Side-chain swaps in a nanobody against a Woesearchaeota protein

The starting design was a 126-residue nanobody (VHH), modelled with its CDR3 loop lying along a strand of the target and reaching a nearby helix and loop. The target was a putative ATP-dependent zinc protease domain-containing protein from a Candidatus Woesearchaeota archaeon.

Target sequence: MPSKLNVKKRDVIGIEMPVTIHGLKESKKVKAKIDTGASLSSIDMKLASEVGLSLGNKTKLVKQAHGNTLRPTARVKLTINGETMKTEFTLADRRHLKYKVLIGLNVLKKGGFLIDPLKK

Starting design: DVQLVESGGGLVQAGGSLRVSCAASGRTSSLLAMGWFRQAPGKEREFVAAIKLSSGSTYYADSVKGRFTISRDSAKNTVYLQMNSLKPEDTAVYYCAASETFTRALVGDTEEYDYWGQGTQVTVSS

Co-folded model of the target and the binder:
């Protein structure tokens, strides 16, 4: 019988991470906030336009403390922690926020990441 | 687009060895991973091995670890699967797969692969 202890180290990331967003026009590297309270990741509409993301026709209900909103979505190719994935992001107006990209559970689960609040 | 063509399948006696190859052509510069899956009749397609093209890191299903080796010839855009100590349960159609993404946690998930070959039959007789 092989050992039941398969110690596969999951990659550790911080509460902020450099992320590269890959679009049809270009790729842009930004600092993203890691948000375990969000089921889907989110990207600023202006940034999405600048990199040339393909907008889907779908919307997603986003549940928030002050109410629910419908947001358009796009499938986004991104690189985070040396791994490149495609997954669904909601589009939001984040022009005046510090973070143009918010990384939610969908990306965190695909990457299998652990989060260390002390990691820079 | 990318096209994948497998070759090298055949009939081999249990305990024997076989090497299958996968040649990638077309827009191959966008690829980040290549790998092998297999499917026996009536069963789901299952992961065999993969290689991350940027680093050469390799990944194996537990059932083939130590017996199979994935490798590449980057000059020829070709990936190989060397299969040693073959068993009758290794009998399957072997499919080459390639992806413009790579996540280690999902390396064995068929949904993570964008391109697929036609498959090559490997039959292991007792």

Numbering runs sequentially along each chain and follows no antibody scheme. All structures, gains, losses and ties described here were computed, not measured.

In the binder's CDR3, Thr101, Phe102 and Thr103 followed the target strand from Glu83 to Lys86. Binder Glu100, Arg104 and Glu112 formed salt bridges with target Lys86, Asp11 and Lys110, respectively, and binder Leu106 also leaned on Lys110. Leu32 in CDR1 rested against target Thr84, while Lys52 in CDR2 hydrogen-bonded to the backbone of target Gly82. This design was the first baseline, the best design so far against which each mutant was judged.

With E100L+L106F, the binder ended up with far worse predicted binding. Leucine could not keep the salt bridge from binder Glu100 to target Lys86, and phenylalanine put a rigid ring where binder Leu106 had met target Lys110. The mutant could not be placed reliably, and either swap may have been responsible.

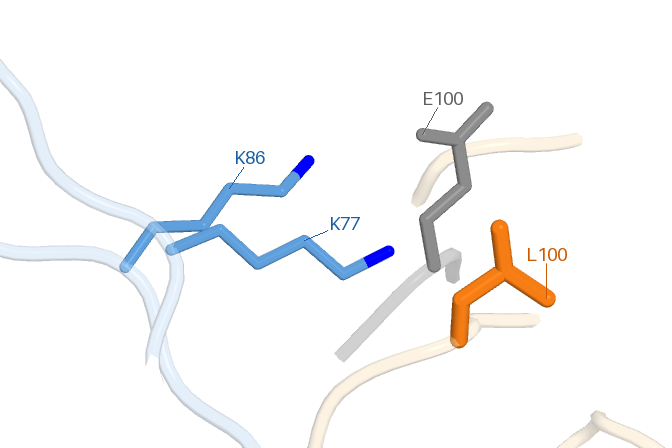
E100L is shown near target Lys77 and Lys86, with the old side chain gray, the new one orange and target residues blue. Throughout, dashed lines are the polar contacts of just the one model drawn; the text goes by what most predictions agree on, which may be fewer bonds.

In silico, the affinity of K52R+R104L fell far below the baseline, and no dependable pose emerged. Arginine at binder position 52 could in principle still donate a hydrogen bond to target Gly82. Leucine at 104, however, could neither pair with target Asp11 nor bond through its side chain to the backbone of target Lys9, making it the likelier, though unproven, cause.

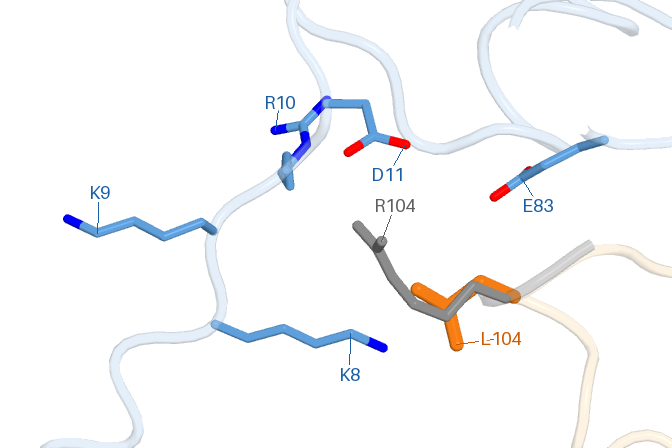
R104L is overlaid on the earlier pose, with target Lys8, Lys9, Arg10, Asp11 and Glu83.

The A105E mutant was predicted to bind much more weakly than the baseline. Binder Ala105 had only grazed target Lys8, Lys110, Gly111 and Gly112. Despite the nearby lysines, glutamate gave no trustworthy pose, perhaps because a carboxylate beside the glycines would shed water without finding a well-placed partner.

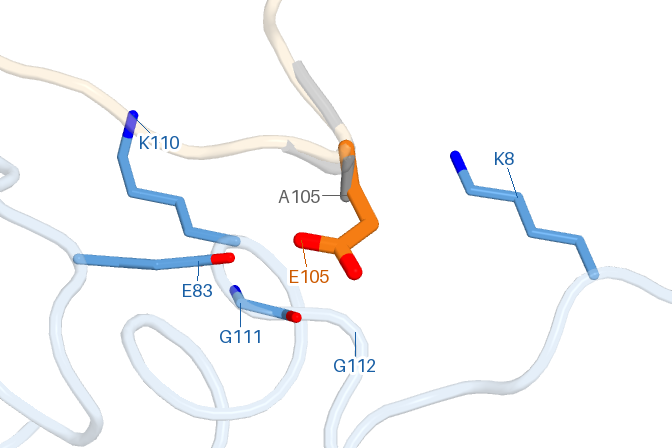
A105E is superimposed on the earlier pose, near target Lys8, Lys110, Gly111 and Gly112.

L32Q+D114E appeared to impair modelled binding severely. The first swap put a polar amide where binder Leu32 had rested on target Thr84, and the second lengthened an acidic side chain that had just brushed target Lys86. Losing nonpolar contact was a plausible cost, but the mutant's placement was uncertain and the two effects could not be separated.

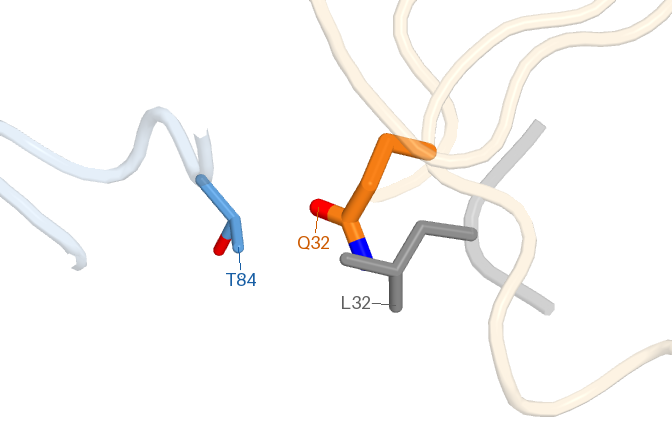
L32Q is shown beside target Thr84.

For T103L+E112M, the computed result was a large loss of binding relative to the baseline. Binder Thr103 had fitted against target Glu83 and Met85, and leucine added bulk there while removing a hydroxyl. Methionine at binder position 112 lacked the charge to pair with target Lys110. No reliable structure showed which mattered more.

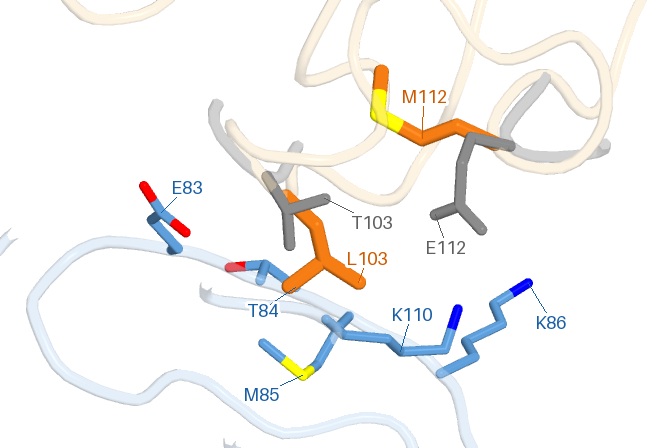
T103L+E112M is laid over the earlier pose, with target Glu83 through Lys86 and Lys110.

Judged against the baseline, the predicted hold of F102S was far looser, with no settled pose. Binder Phe102 had shared a backbone-to-backbone hydrogen bond with target Thr84. Serine could make that bond too, so the contact did not explain the loss. The ring may have helped keep CDR3 in shape for pairing with the strand.

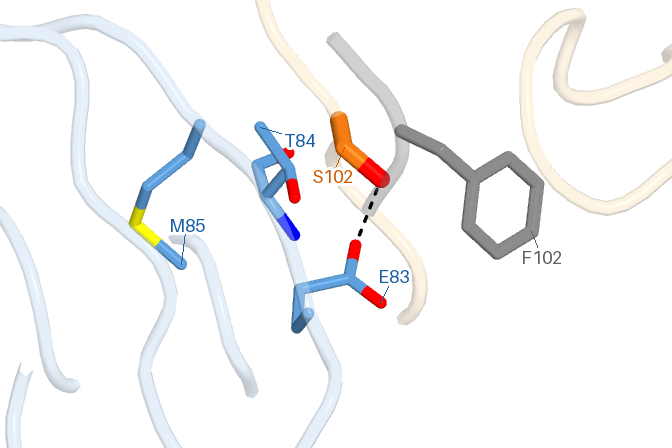
F102S is shown alongside target Glu83, Thr84 and Met85.

As for E100D+L106Y, the binder was predicted to bind far worse and could not be positioned with confidence. Aspartate kept the charge of binder Glu100 but had a shorter reach toward target Lys86, while tyrosine brought a large ring to the contact with target Lys110. A stretched salt bridge, crowding or both could have accounted for the drop.

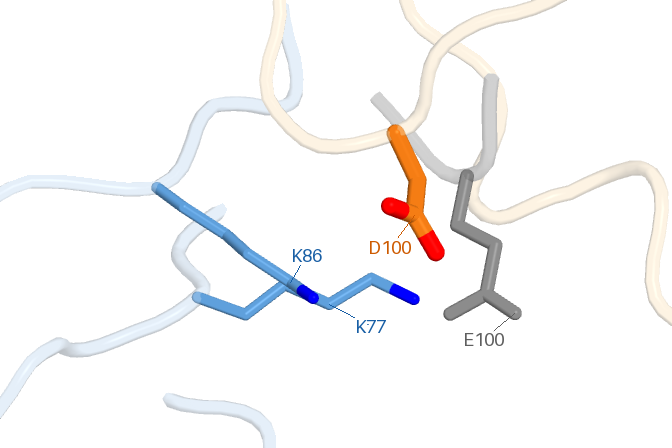
E100D is shown with target Lys77 and Lys86.

The computed affinity of A105S declined sharply from the baseline, and its pose was unresolved. Serine added only a hydroxyl, and the faint contacts of binder Ala105 offered little explanation for so large an effect. As with glutamate, a polar group close to the backbone may have suited the surface near target Gly111 and Gly112 poorly.

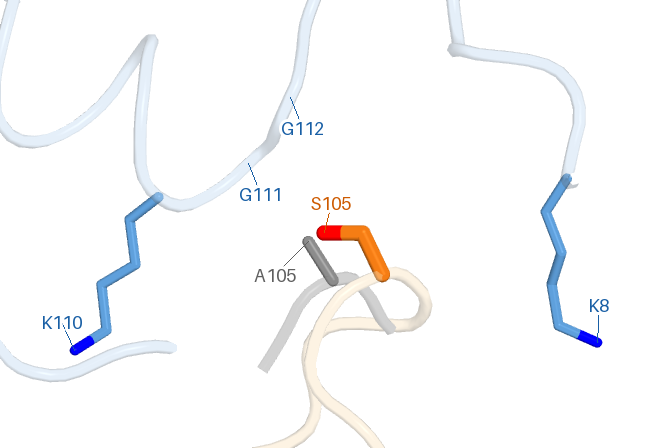
A105S is shown near target Lys8, Lys110, Gly111 and Gly112.

On evaluation, L32V+D114N was expected to bind much more weakly than the baseline. Valine, being shorter than leucine, may have fallen short of target Thr84, and asparagine removed a negative charge near target Lys86. With no credible pose for the mutant, both remained possible causes.

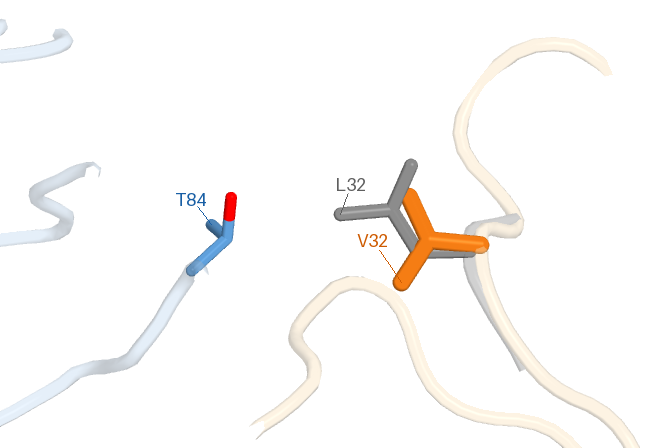
L32V is overlaid on the earlier pose beside target Thr84.

L32Y appeared to impair predicted binding, though less drastically than the preceding mutants. The tyrosine kept leucine's contact with target Thr84 and also reached target Lys77, but the binder shifted. Accommodating the ring may have disturbed the fit elsewhere by more than the added contact was worth.

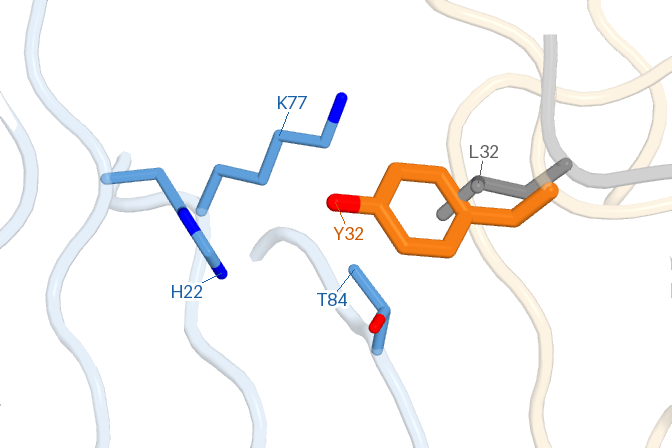
L32Y is shown with target His22, Lys77 and Thr84.

For R104S, the result was a loss of computed binding relative to the baseline, with no well-defined pose. Binder Arg104 had linked target Asp11 and the backbone of target Lys9 through its side chain, and target Glu83 through its own backbone. Serine had neither the charge nor the length for the side-chain interactions, which probably explained the loss.

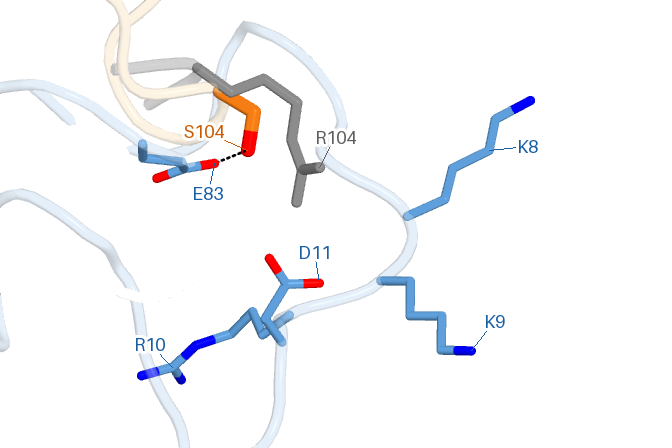
R104S is shown with target Lys8, Lys9, Arg10, Asp11 and Glu83.

Compared with the baseline, T103Y+L106Y had a much looser modelled grip. Rings replaced both binder Thr103, which had lain against target Glu83 and Met85, and binder Leu106, next to target Lys110. Either site may have lacked the room, but the mutant's placement was too uncertain to tell.

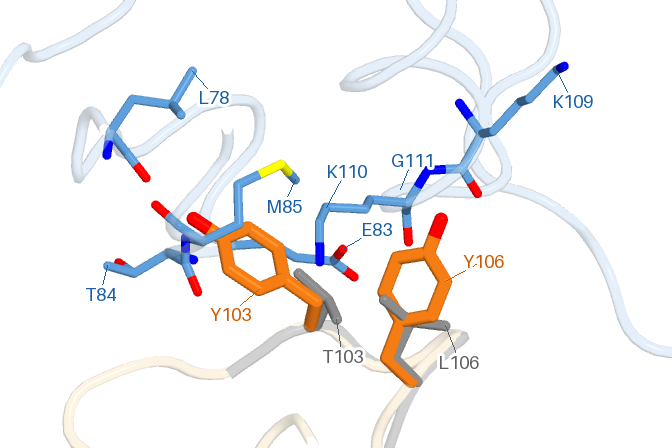
T103Y+L106Y is superimposed on the earlier pose, with target Glu83 through Met85 and Lys109 through Gly111.

With E100K+T101S, predicted binding ended up far worse, and no convincing pose was found. Lysine turned the attraction between binder position 100 and target Lys86 into a likely repulsion. Serine also took a methyl group from binder Thr101, which had nestled against target Thr84, Met85 and Lys86, so the charge reversal could not be blamed alone.

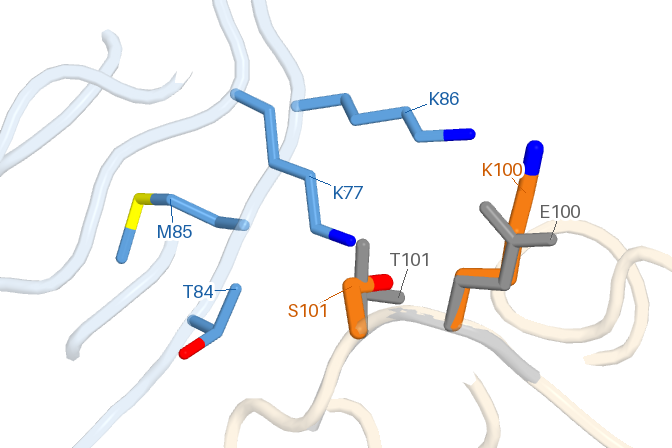
E100K+T101S is laid over the earlier pose, with target Lys77, Thr84, Met85 and Lys86.

In silico, the affinity of T101R dropped far below the baseline, leaving the pose undetermined. The compact binder Thr101 had sat directly against the target strand. Arginine was probably too long for that spot, and it brought a positive charge close to target Lys86.

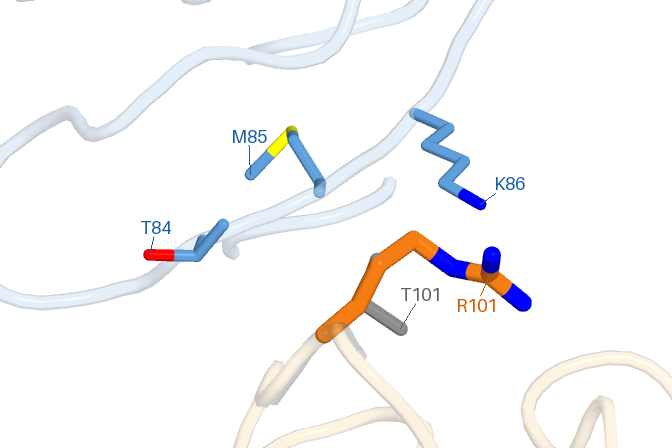
T101R is overlaid on the earlier pose, with target Thr84, Met85 and Lys86.

The L32M+E100Y mutant was computed to bind far more weakly than the baseline and had no reliable placement. Methionine offered target Thr84 a more flexible nonpolar partner, while tyrosine gave up the salt bridge to target Lys86. Every replacement of binder Glu100 had accompanied a large loss, although always alongside another swap.

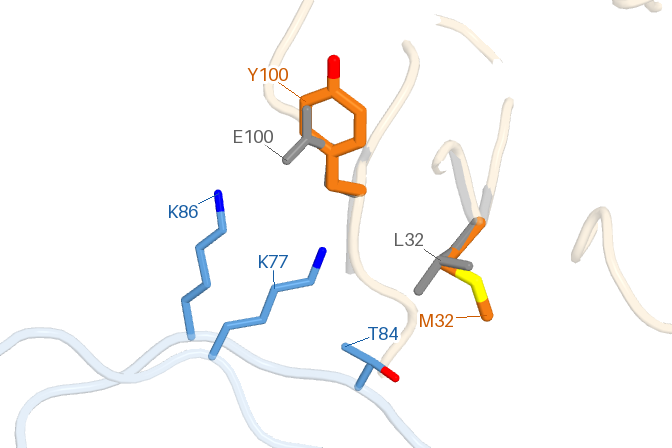
L32M+E100Y is superimposed on the earlier pose, with target Lys77, Thr84 and Lys86.

K52R+L106T appeared to improve predicted binding greatly, and this mutant replaced the starting design as the baseline. Binder Arg52 kept the hydrogen bond to the backbone of target Gly82, binder Thr106 still lay against target Lys110, and binder Asp109 gained contact with target Pro2. Such similar contacts did not fully explain the gain. Arginine may have offered better hydrogen-bond geometry, or the smaller threonine may have let CDR3 settle, but neither swap was tested alone. The result also strengthened the suspicion that R104L had caused the earlier loss in K52R+R104L.

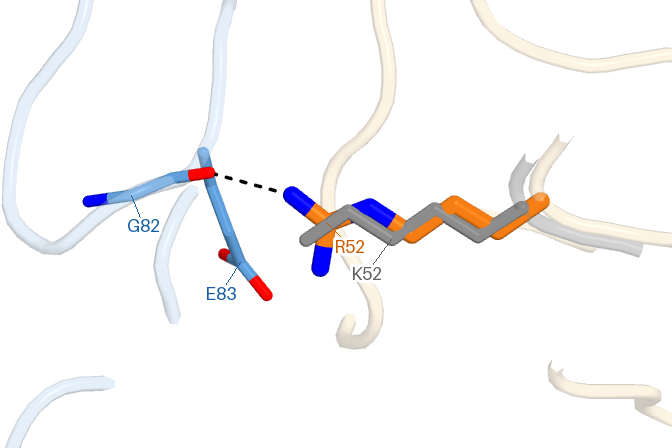
K52R is shown beside target Gly82 and Glu83.

For A105Y, the computed result was a gain in binding over the new baseline, and the swap was carried forward. Where alanine had only skimmed the surface, tyrosine lay against target Arg10, Gly111 and Gly112, although binder Thr103 lost its contact with target Glu83. Glycines leave their backbone accessible, and a flat ring could plausibly cover it in a way that glutamate and serine, both tried on the starting design, could not.

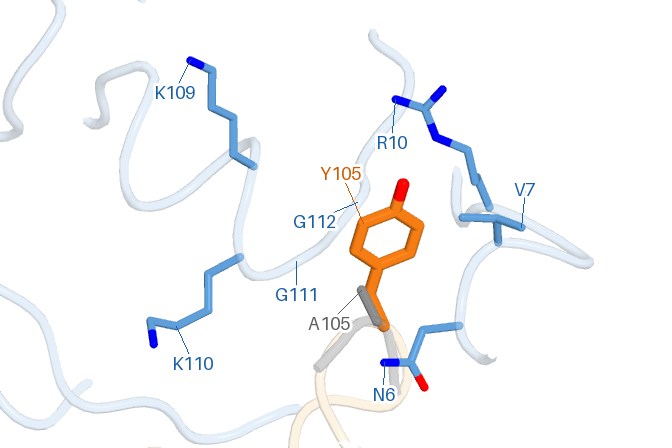
A105Y is shown with target residues including Arg10, Lys110, Gly111 and Gly112.

Judged against that baseline, the predicted hold of Y105W+D109E was neither appreciably firmer nor looser, so neither swap was kept. Tryptophan retained the contacts with target Arg10, Gly111 and Gly112, and added packing and a backbone hydrogen bond with target Lys8. Binder Asp109 had by then only brushed target Met1 and Ser3, and glutamate found no lasting partner. The swaps may have offset each other, or both may have mattered little.

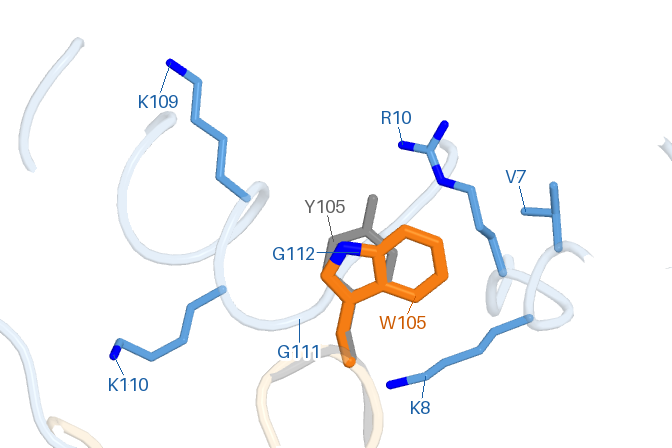
Y105W is shown with target residues including Lys8, Arg10, Gly111 and Gly112.

The best design overall carried K52R+A105Y+L106T and was predicted to bind far better than the start. Its confidently modelled interface also included framework Phe47 against target Leu5, binder Phe102 against target Glu83, and a salt bridge from binder Asp114 to target Lys86.

Final design: DVQLVESGGGLVQAGGSLRVSCAASGRTSSLLAMGWFRQAPGKEREFVAAIRLSSGSTYYADSVKGRFTISRDSAKNTVYLQMNSLKPEDTAVYYCAASETFTRYTVGDTEEYDYWGQGTQVTVSS

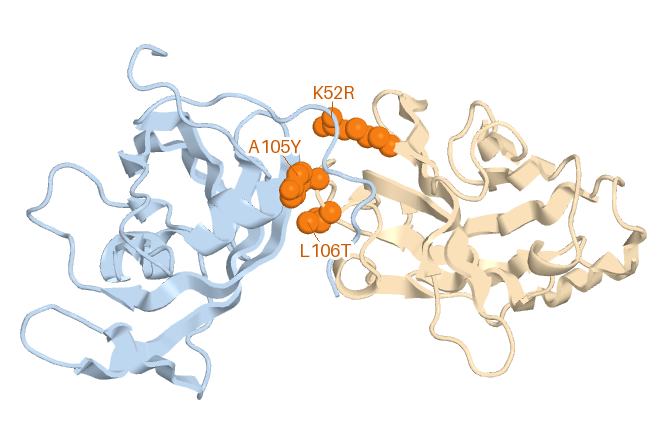
The whole final complex is shown with the target pale blue, the binder pale orange and the side chains that differ from the start as orange spheres.

The predictions favored a binder whose CDR3 followed the target strand from Glu83 to Lys86, with compact threonines at 101 and 103 and phenylalanine between them. Complementary charges surrounded that stretch: binder Glu100 and Asp114 for target Lys86, binder Glu112 for target Lys110, and the long binder Arg104 for target Asp11. They also favored an aromatic ring at binder position 105 over target Arg10, Gly111 and Gly112, leucine at binder position 32, and arginine at 52 together with threonine at 106.

Single swaps argued against serine at binder positions 102, 104 or 105, glutamate at 105, arginine at 101 and tyrosine at 32. Replacing the acids at 100, 112 or 114, enlarging 103 or putting a ring at 106 was also disfavored, with less certainty because those changes came only in pairs.